# Nanobody substitutions against the sporulation protein YlmC

The target was the sporulation protein YlmC, with a PRC-barrel domain, from the Terrabacteria group.

Target sequence: MTQERSTPLVRLADTHLTLASDLDDIRGRDVVDRNGDEVGEVEDLVIDPGERRVRMLEVGSGGFLGIGEKKQLIPVDAVTGVNDVVHIETAREHVASGPEYDPDIVQEPEYAASVYDHYGYPPFWSPGYIYPGFPFYGAGPR

Starting nanobody, numbered sequentially along the chain: QVQLVESGGGLVQVGGSLRLSCVVSGSVDSIRLTGWYRQAPGKRREMVADIFYNGYTEYAGSVKGRFTISRDNAKKTSYLQMNNVKPEDTGVYYCRLIDGDEYWGQGTQVTVSS

All structures and outcomes described here were computed, and none was measured at the bench.

## F52W and E58D

The F52W/E58D variant's predicted grip on the target was about the same as that of the starting design, which remained the template, or running best. In CDR2, Phe52 had rested against the target's Gly120 and Tyr121. Trp52, in a different pose, lay along Tyr121, Pro122 and Pro123 and hydrogen-bonded to the Tyr121 backbone. The shorter Asp58 lost Glu58's salt bridge to the target's Arg34 and its hydrogen bond to the Ala91 backbone. Gain and loss may have canceled.

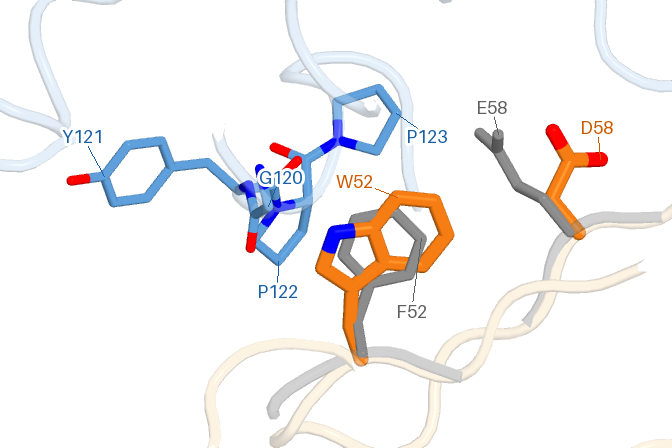
F52W and E58D near the target's Gly120 to Pro123, with the old binder laid onto the new pose; old side chains are gray, new ones orange and target residues blue. Throughout, dashed lines are the polar contacts of just the one model drawn; the text counts only contacts that most of the models share.

## R96H

When R96H was modeled, the complex was destabilized. Arg96, in CDR3, had formed a salt bridge with Glu89 in a target loop, and with histidine there no reliable pose emerged. Histidine is shorter and mostly uncharged at neutral pH, so it probably could not sustain that pairing.

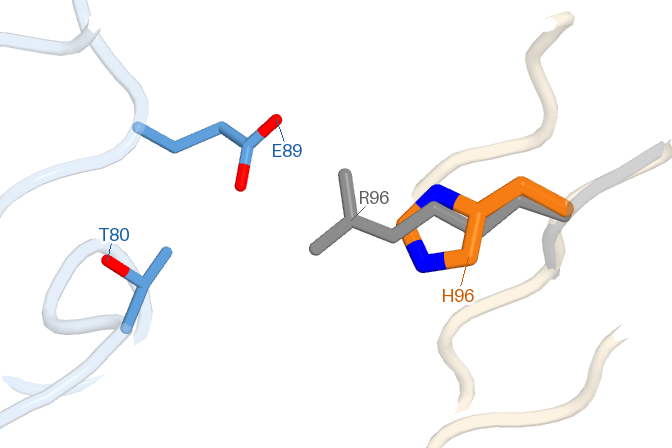
R96H near the target's Thr80 and Glu89, with the variant laid onto the earlier pose.

## Y56Q

Against the template, Y56Q likely lost on binding. Tyr56, in CDR2, had both leaned on and hydrogen-bonded to His94 in a target helix. The glutamine variant could not be placed with confidence. Glutamine can still make hydrogen bonds, so the ring's broad nonpolar surface may have been what was missed.

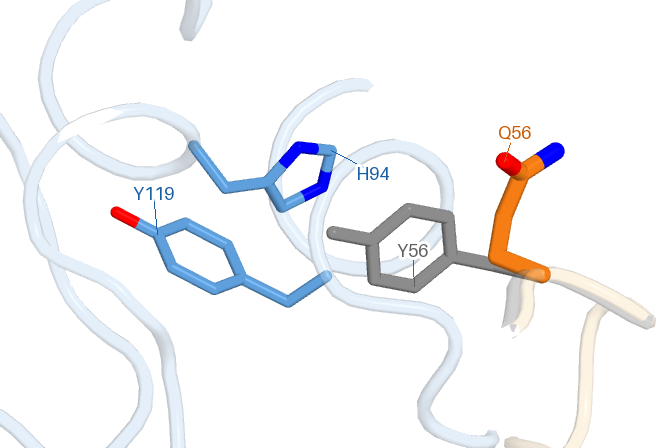
Y56Q near the target's His94 and Tyr119, with the variant laid onto the earlier pose.

## R96W

The R96W variant's computed grip was looser than the template's, and its binding mode was unresolved. Tryptophan offered bulk but no charge to the target's Glu89. Together with the histidine result, this suggested that the acid needed a flexible, positively charged partner.

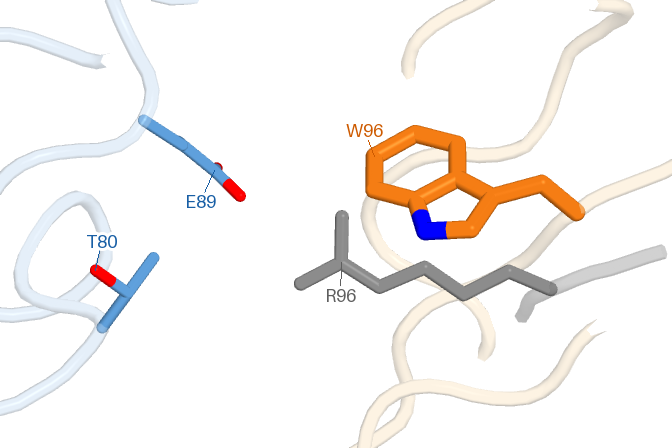
R96W beside the target's Thr80 and Glu89.

## Y53R

When Y53R was modeled, the stability of the complex was essentially unaffected, and the template was kept. Tyr53, in CDR2, had lain against the target's Tyr121 and Pro122, with a main-chain hydrogen bond to Gly120. Arg53 made no lasting contact, and the nanobody bound in another pose. These losses do not explain the tie, though the new pose may have compensated.

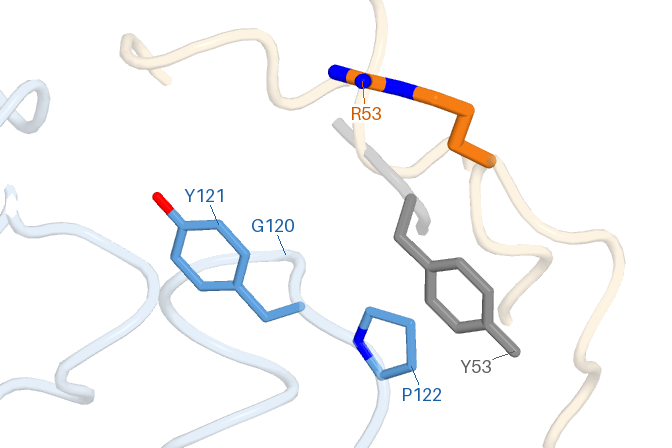
Y53R beside the target's Gly120, Tyr121 and Pro122.

## L33K and D101E

Against the template, L33K with D101E likely won on binding, and both substitutions were carried forward. Leu33, in CDR1, had presented a hydrocarbon side chain to the target's Glu89, whereas Lys33 formed a salt bridge with it. CDR3 position 101 had no steady contact as either acid. The lysine was the more plausible cause, but it was never tested alone.

Elsewhere, the binder's Ser30 came to rest on the target's Gly128, and its Asp50 no longer sat unfavorably close to Glu89. The binder's Met47 lost touch with Arg34, and Tyr56 gave up its hydrogen bond to His94.

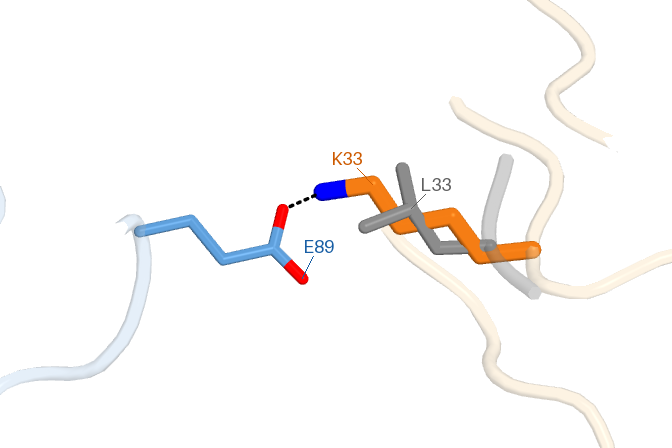
L33K beside the target's Glu89.

## F52L and G100A

The predicted grip of the F52L/G100A variant was far looser than that of the new template. The pose changed, with Leu52 touching the target's Tyr121 and Pro122 where Phe52 had covered Gly120 and Tyr121. In CDR3, Gly100 had only grazed Ile130 and Pro132, while Ala100 lay against Arg34 and made a main-chain hydrogen bond to Ala91. Either losing the aromatic ring or restricting a flexible glycine could have upset the original arrangement.

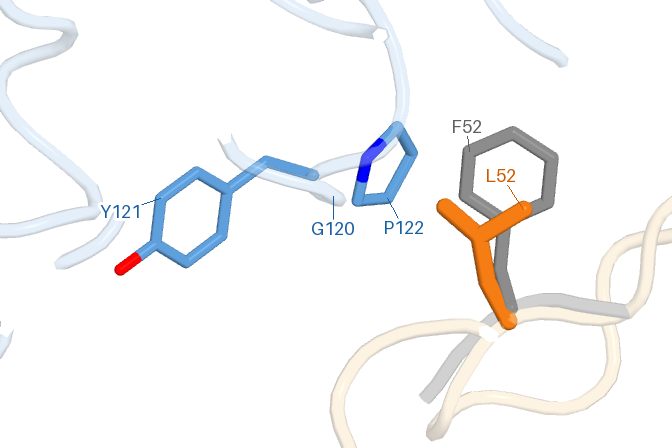
F52L near the target's Gly120, Tyr121 and Pro122, with the old binder laid onto the new pose.

## R32K and Y56I

When R32K and Y56I were modeled together, the complex was destabilized. Arg32, in CDR1, had held the target's helical Asp77 through a salt bridge and a backbone hydrogen bond, while lying against Tyr121 and Pro122. Lys32 kept the salt bridge and the Pro122 contact, but otherwise turned to Tyr129 and the Ile130 backbone. Ile56 left His94 and merely brushed Asp117, His118 and Gly120. Lys33 gained some packing against Glu89, but keeping the charge at position 32 and a hydrophobic residue at 56 was evidently not enough.

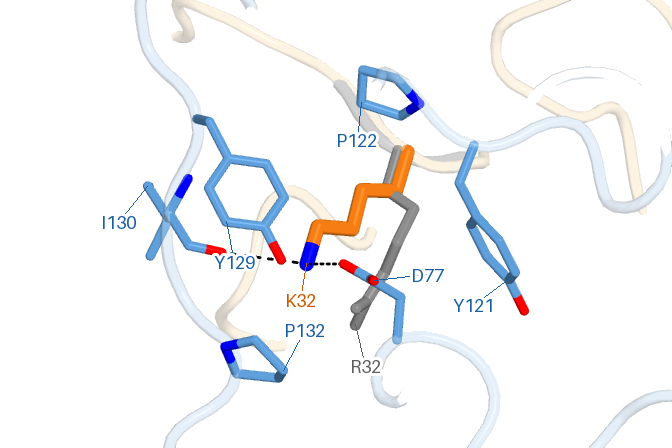
R32K among the target's Asp77, Tyr121, Pro122, Tyr129, Ile130 and Pro132.

## F52L and Y53L

Against the template, F52L with Y53L likely lost on binding by a wide margin, and no dependable pose was found. The pair removed neighboring rings that had covered the target's Gly120 to Pro122. Flat aromatic faces generally fit well against glycine and proline, and branched leucines may have fitted poorly. F52L had now appeared in two large losses, although never by itself.

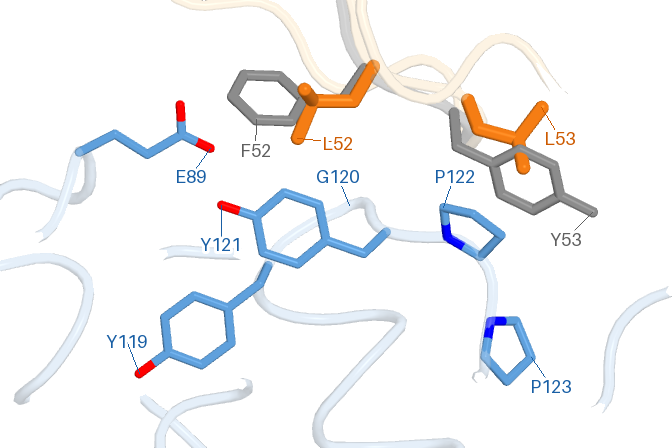
F52L and Y53L near the target's Glu89 and Tyr119 to Pro123, with the variant laid onto the earlier pose.

## N54A

The N54A variant's modeled grip was looser than before. Asn54, in CDR2, had hydrogen-bonded to both the side chain and backbone of the target's helical Asp117, and had nestled against Gly120. Alanine held no stable contact and the pose changed, suggesting that the small amide had helped fix CDR2 in place.

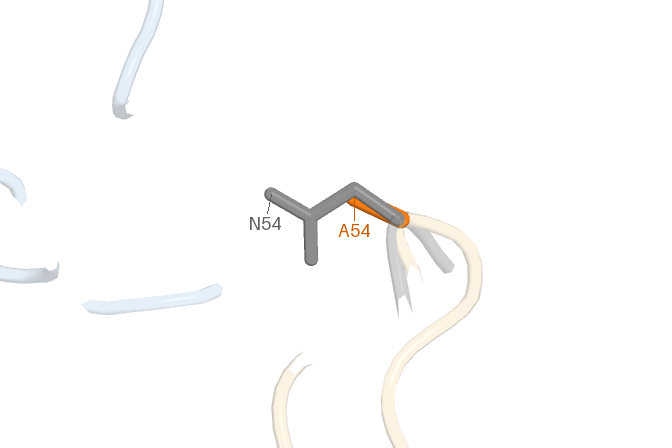
N54A, with the old binder laid onto the new pose and no target residue near enough to draw.

## D99Y

When D99Y was modeled, the complex was strongly destabilized. Asp99, in CDR3, had sat against the target's Ile130. A tyrosine might seem a better neighbor for isoleucine, yet the variant had no trustworthy pose. The modest original contact does not explain so large a loss.

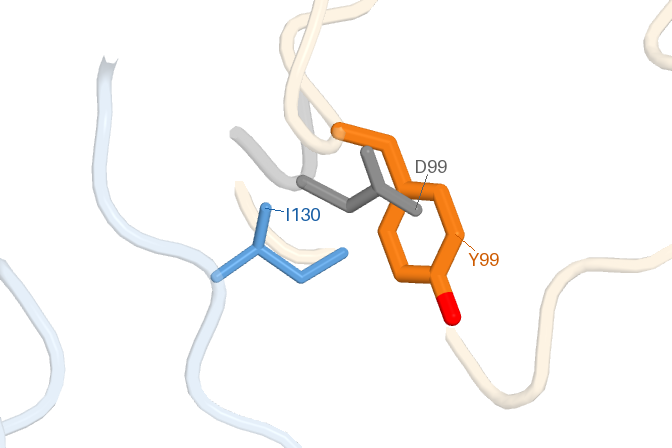
D99Y beside the target's Ile130.

## S30E

Against the template, S30E likely lost on binding. Ser30, in CDR1, had touched the target's Gly128, whereas Glu30 reached Pro122 and hydrogen-bonded to Ser126. The binder's Met47 also regained contact with Arg34. The added contacts did not help, perhaps because a carboxylate is costly to strip of water against an uncharged loop.

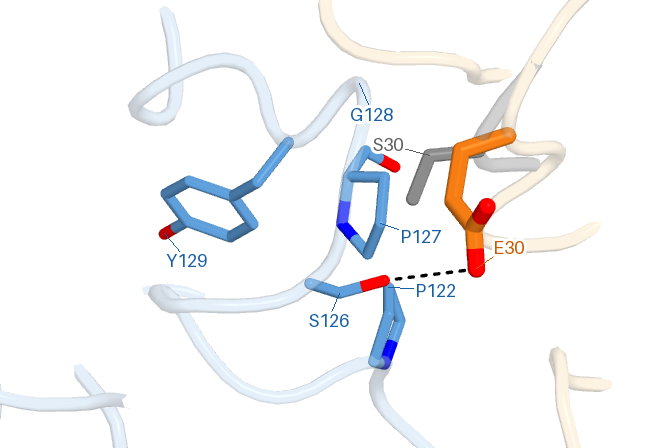
S30E beside the target's Pro122 and Ser126 to Tyr129.

## Y56L

The Y56L variant's predicted grip was no tighter or looser than before, so the template stood. Tyr56 had by now only a packing contact with the target's His94, and Leu56 skimmed His94, His118 and Tyr119. The ring therefore seemed dispensable in this template. The earlier loss with glutamine may have reflected its polarity, or the different template.

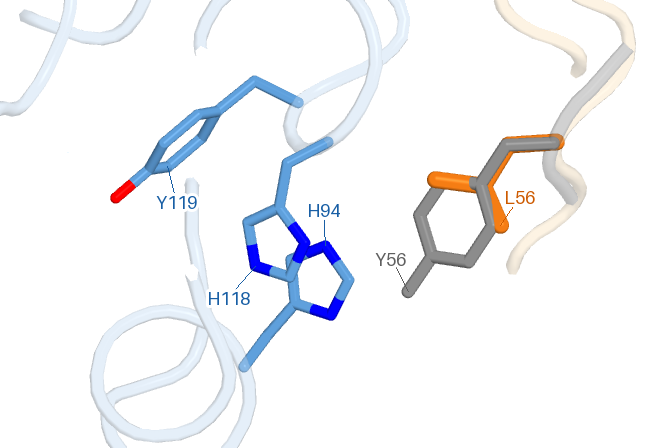
Y56L beside the target's His94, His118 and Tyr119.

## D99W

When D99W was modeled, the complex was greatly destabilized. As with tyrosine, replacing the small acid next to the target's Ile130 left the pose undetermined. The large rings may have crowded the site, or the aspartate may have helped to shape CDR3.

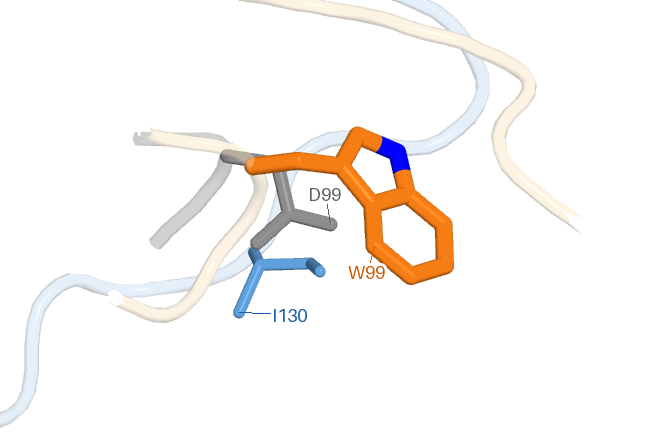
D99W near the target's Ile130, with the variant laid onto the earlier pose.

## R32H and D99I

Against the template, R32H with D99I likely lost heavily on binding, again without a credible pose. His32 lacked the reach and steady charge that arginine had offered the target's Asp77, while Ile99 put another hydrophobic side chain in place of the acid beside Ile130. The effects could not be separated, but every variant lacking Asp99 had fared much worse.

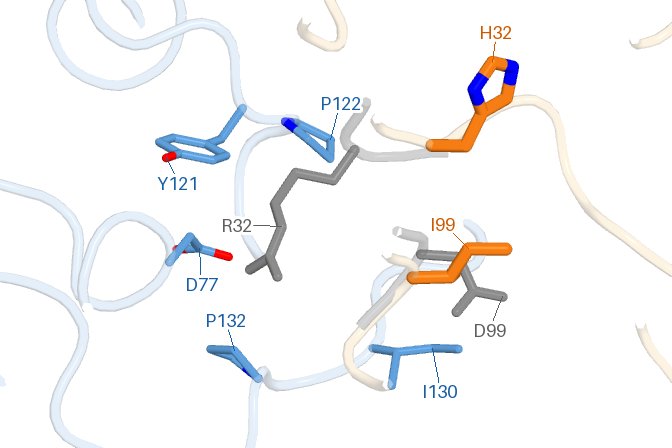
R32H and D99I near the target's Asp77, Tyr121, Pro122, Ile130 and Pro132.

## S30L

The S30L variant's predicted grip was far tighter than before, and it became the template. Where serine had touched only the target's Gly128, leucine lay against Pro122, Gly128 and Tyr129. Glutamate had also reached Pro122, so length alone seemed insufficient. The gain probably came from burying a nonpolar side chain against the proline and tyrosine rings.

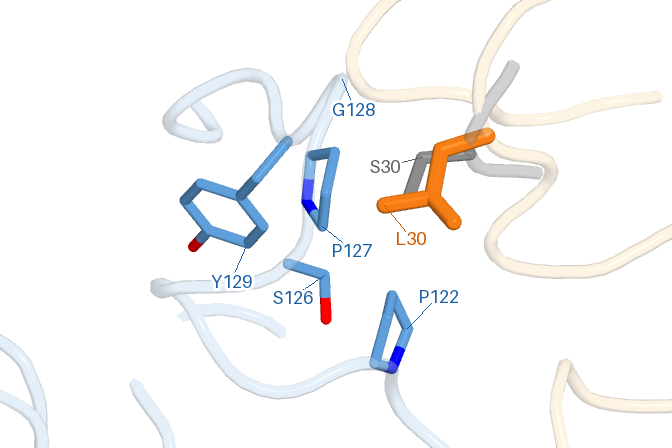
S30L beside the target's Pro122 and Ser126 to Tyr129.

## R32K and N54Y

When R32K and N54Y were modeled together, the complex was severely destabilized and the pose changed. Lys32 still touched the target's Tyr121 but paired with Glu89 instead of Asp77. Tyr54 rested on Pro122, having lost the asparagine's hydrogen bonds to Asp117 and Gly120. Both CDR1 and CDR2 had thus lost a polar anchor, and either loss could have mattered.

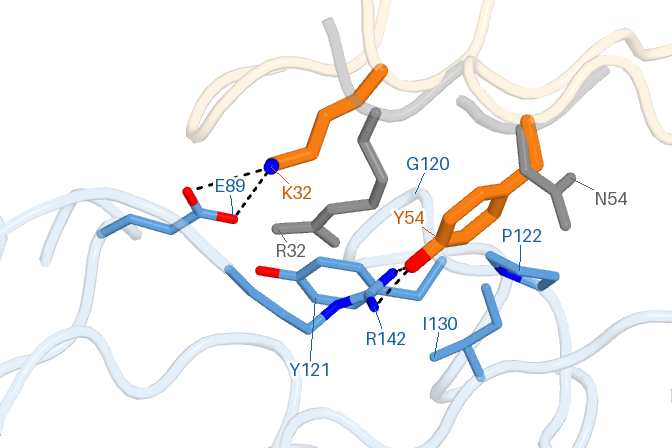
R32K and N54Y near the target's Glu89, Gly120 to Pro122, Ile130 and Arg142, with the old binder laid onto the new pose.

## What the predictions favor

The best design carried S30L, L33K and D101E. It was predicted to bind far better than the starting nanobody, with moderate confidence in its interface.

Final sequence: QVQLVESGGGLVQVGGSLRLSCVVSGSVDLIRKTGWYRQAPGKRREMVADIFYNGYTEYAGSVKGRFTISRDNAKKTSYLQMNNVKPEDTGVYYCRLIDGEEYWGQGTQVTVSS

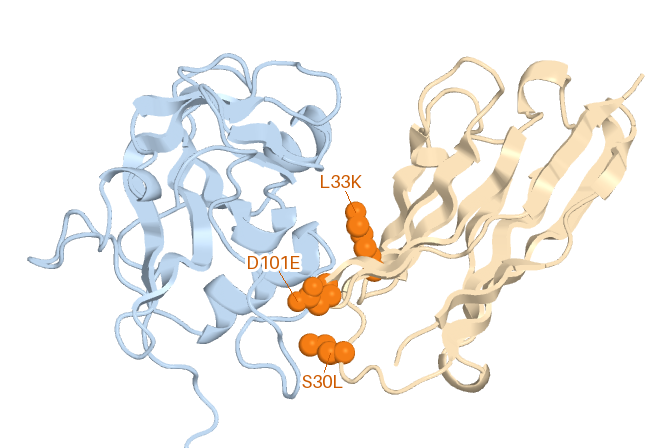
The final complex, with the target pale blue, the binder pale orange and side chains that differ from the start as orange spheres.

The predictions favored a binder that covered the target's loop from Gly120 to Tyr129 with nonpolar surface. The clearest gain came from leucine at binder position 30, against Pro122, Gly128 and Tyr129. Phe52 and Tyr53 covered Gly120 to Pro122, although variants containing Trp52 or Arg53 held level in other poses.

Around that patch, the models favored matched polar partners: Arg32 for the target's Asp77, Lys33 for Glu89, and the small amide of Asn54 for Asp117. Glu58 paired with the target's Arg34, though its contribution was never isolated. Position 56, by His94, accepted tyrosine or leucine. Arg96 and Asp99 also appeared worth keeping, even though neither was among the main contacts of the final interface.

The predictions disfavored glutamate at binder position 30, alanine at 54, glutamine at 56, histidine or tryptophan at 96, and large aromatics at 99. Replacing Arg32, or putting leucine at 52, also accompanied predicted losses, though always alongside another substitution.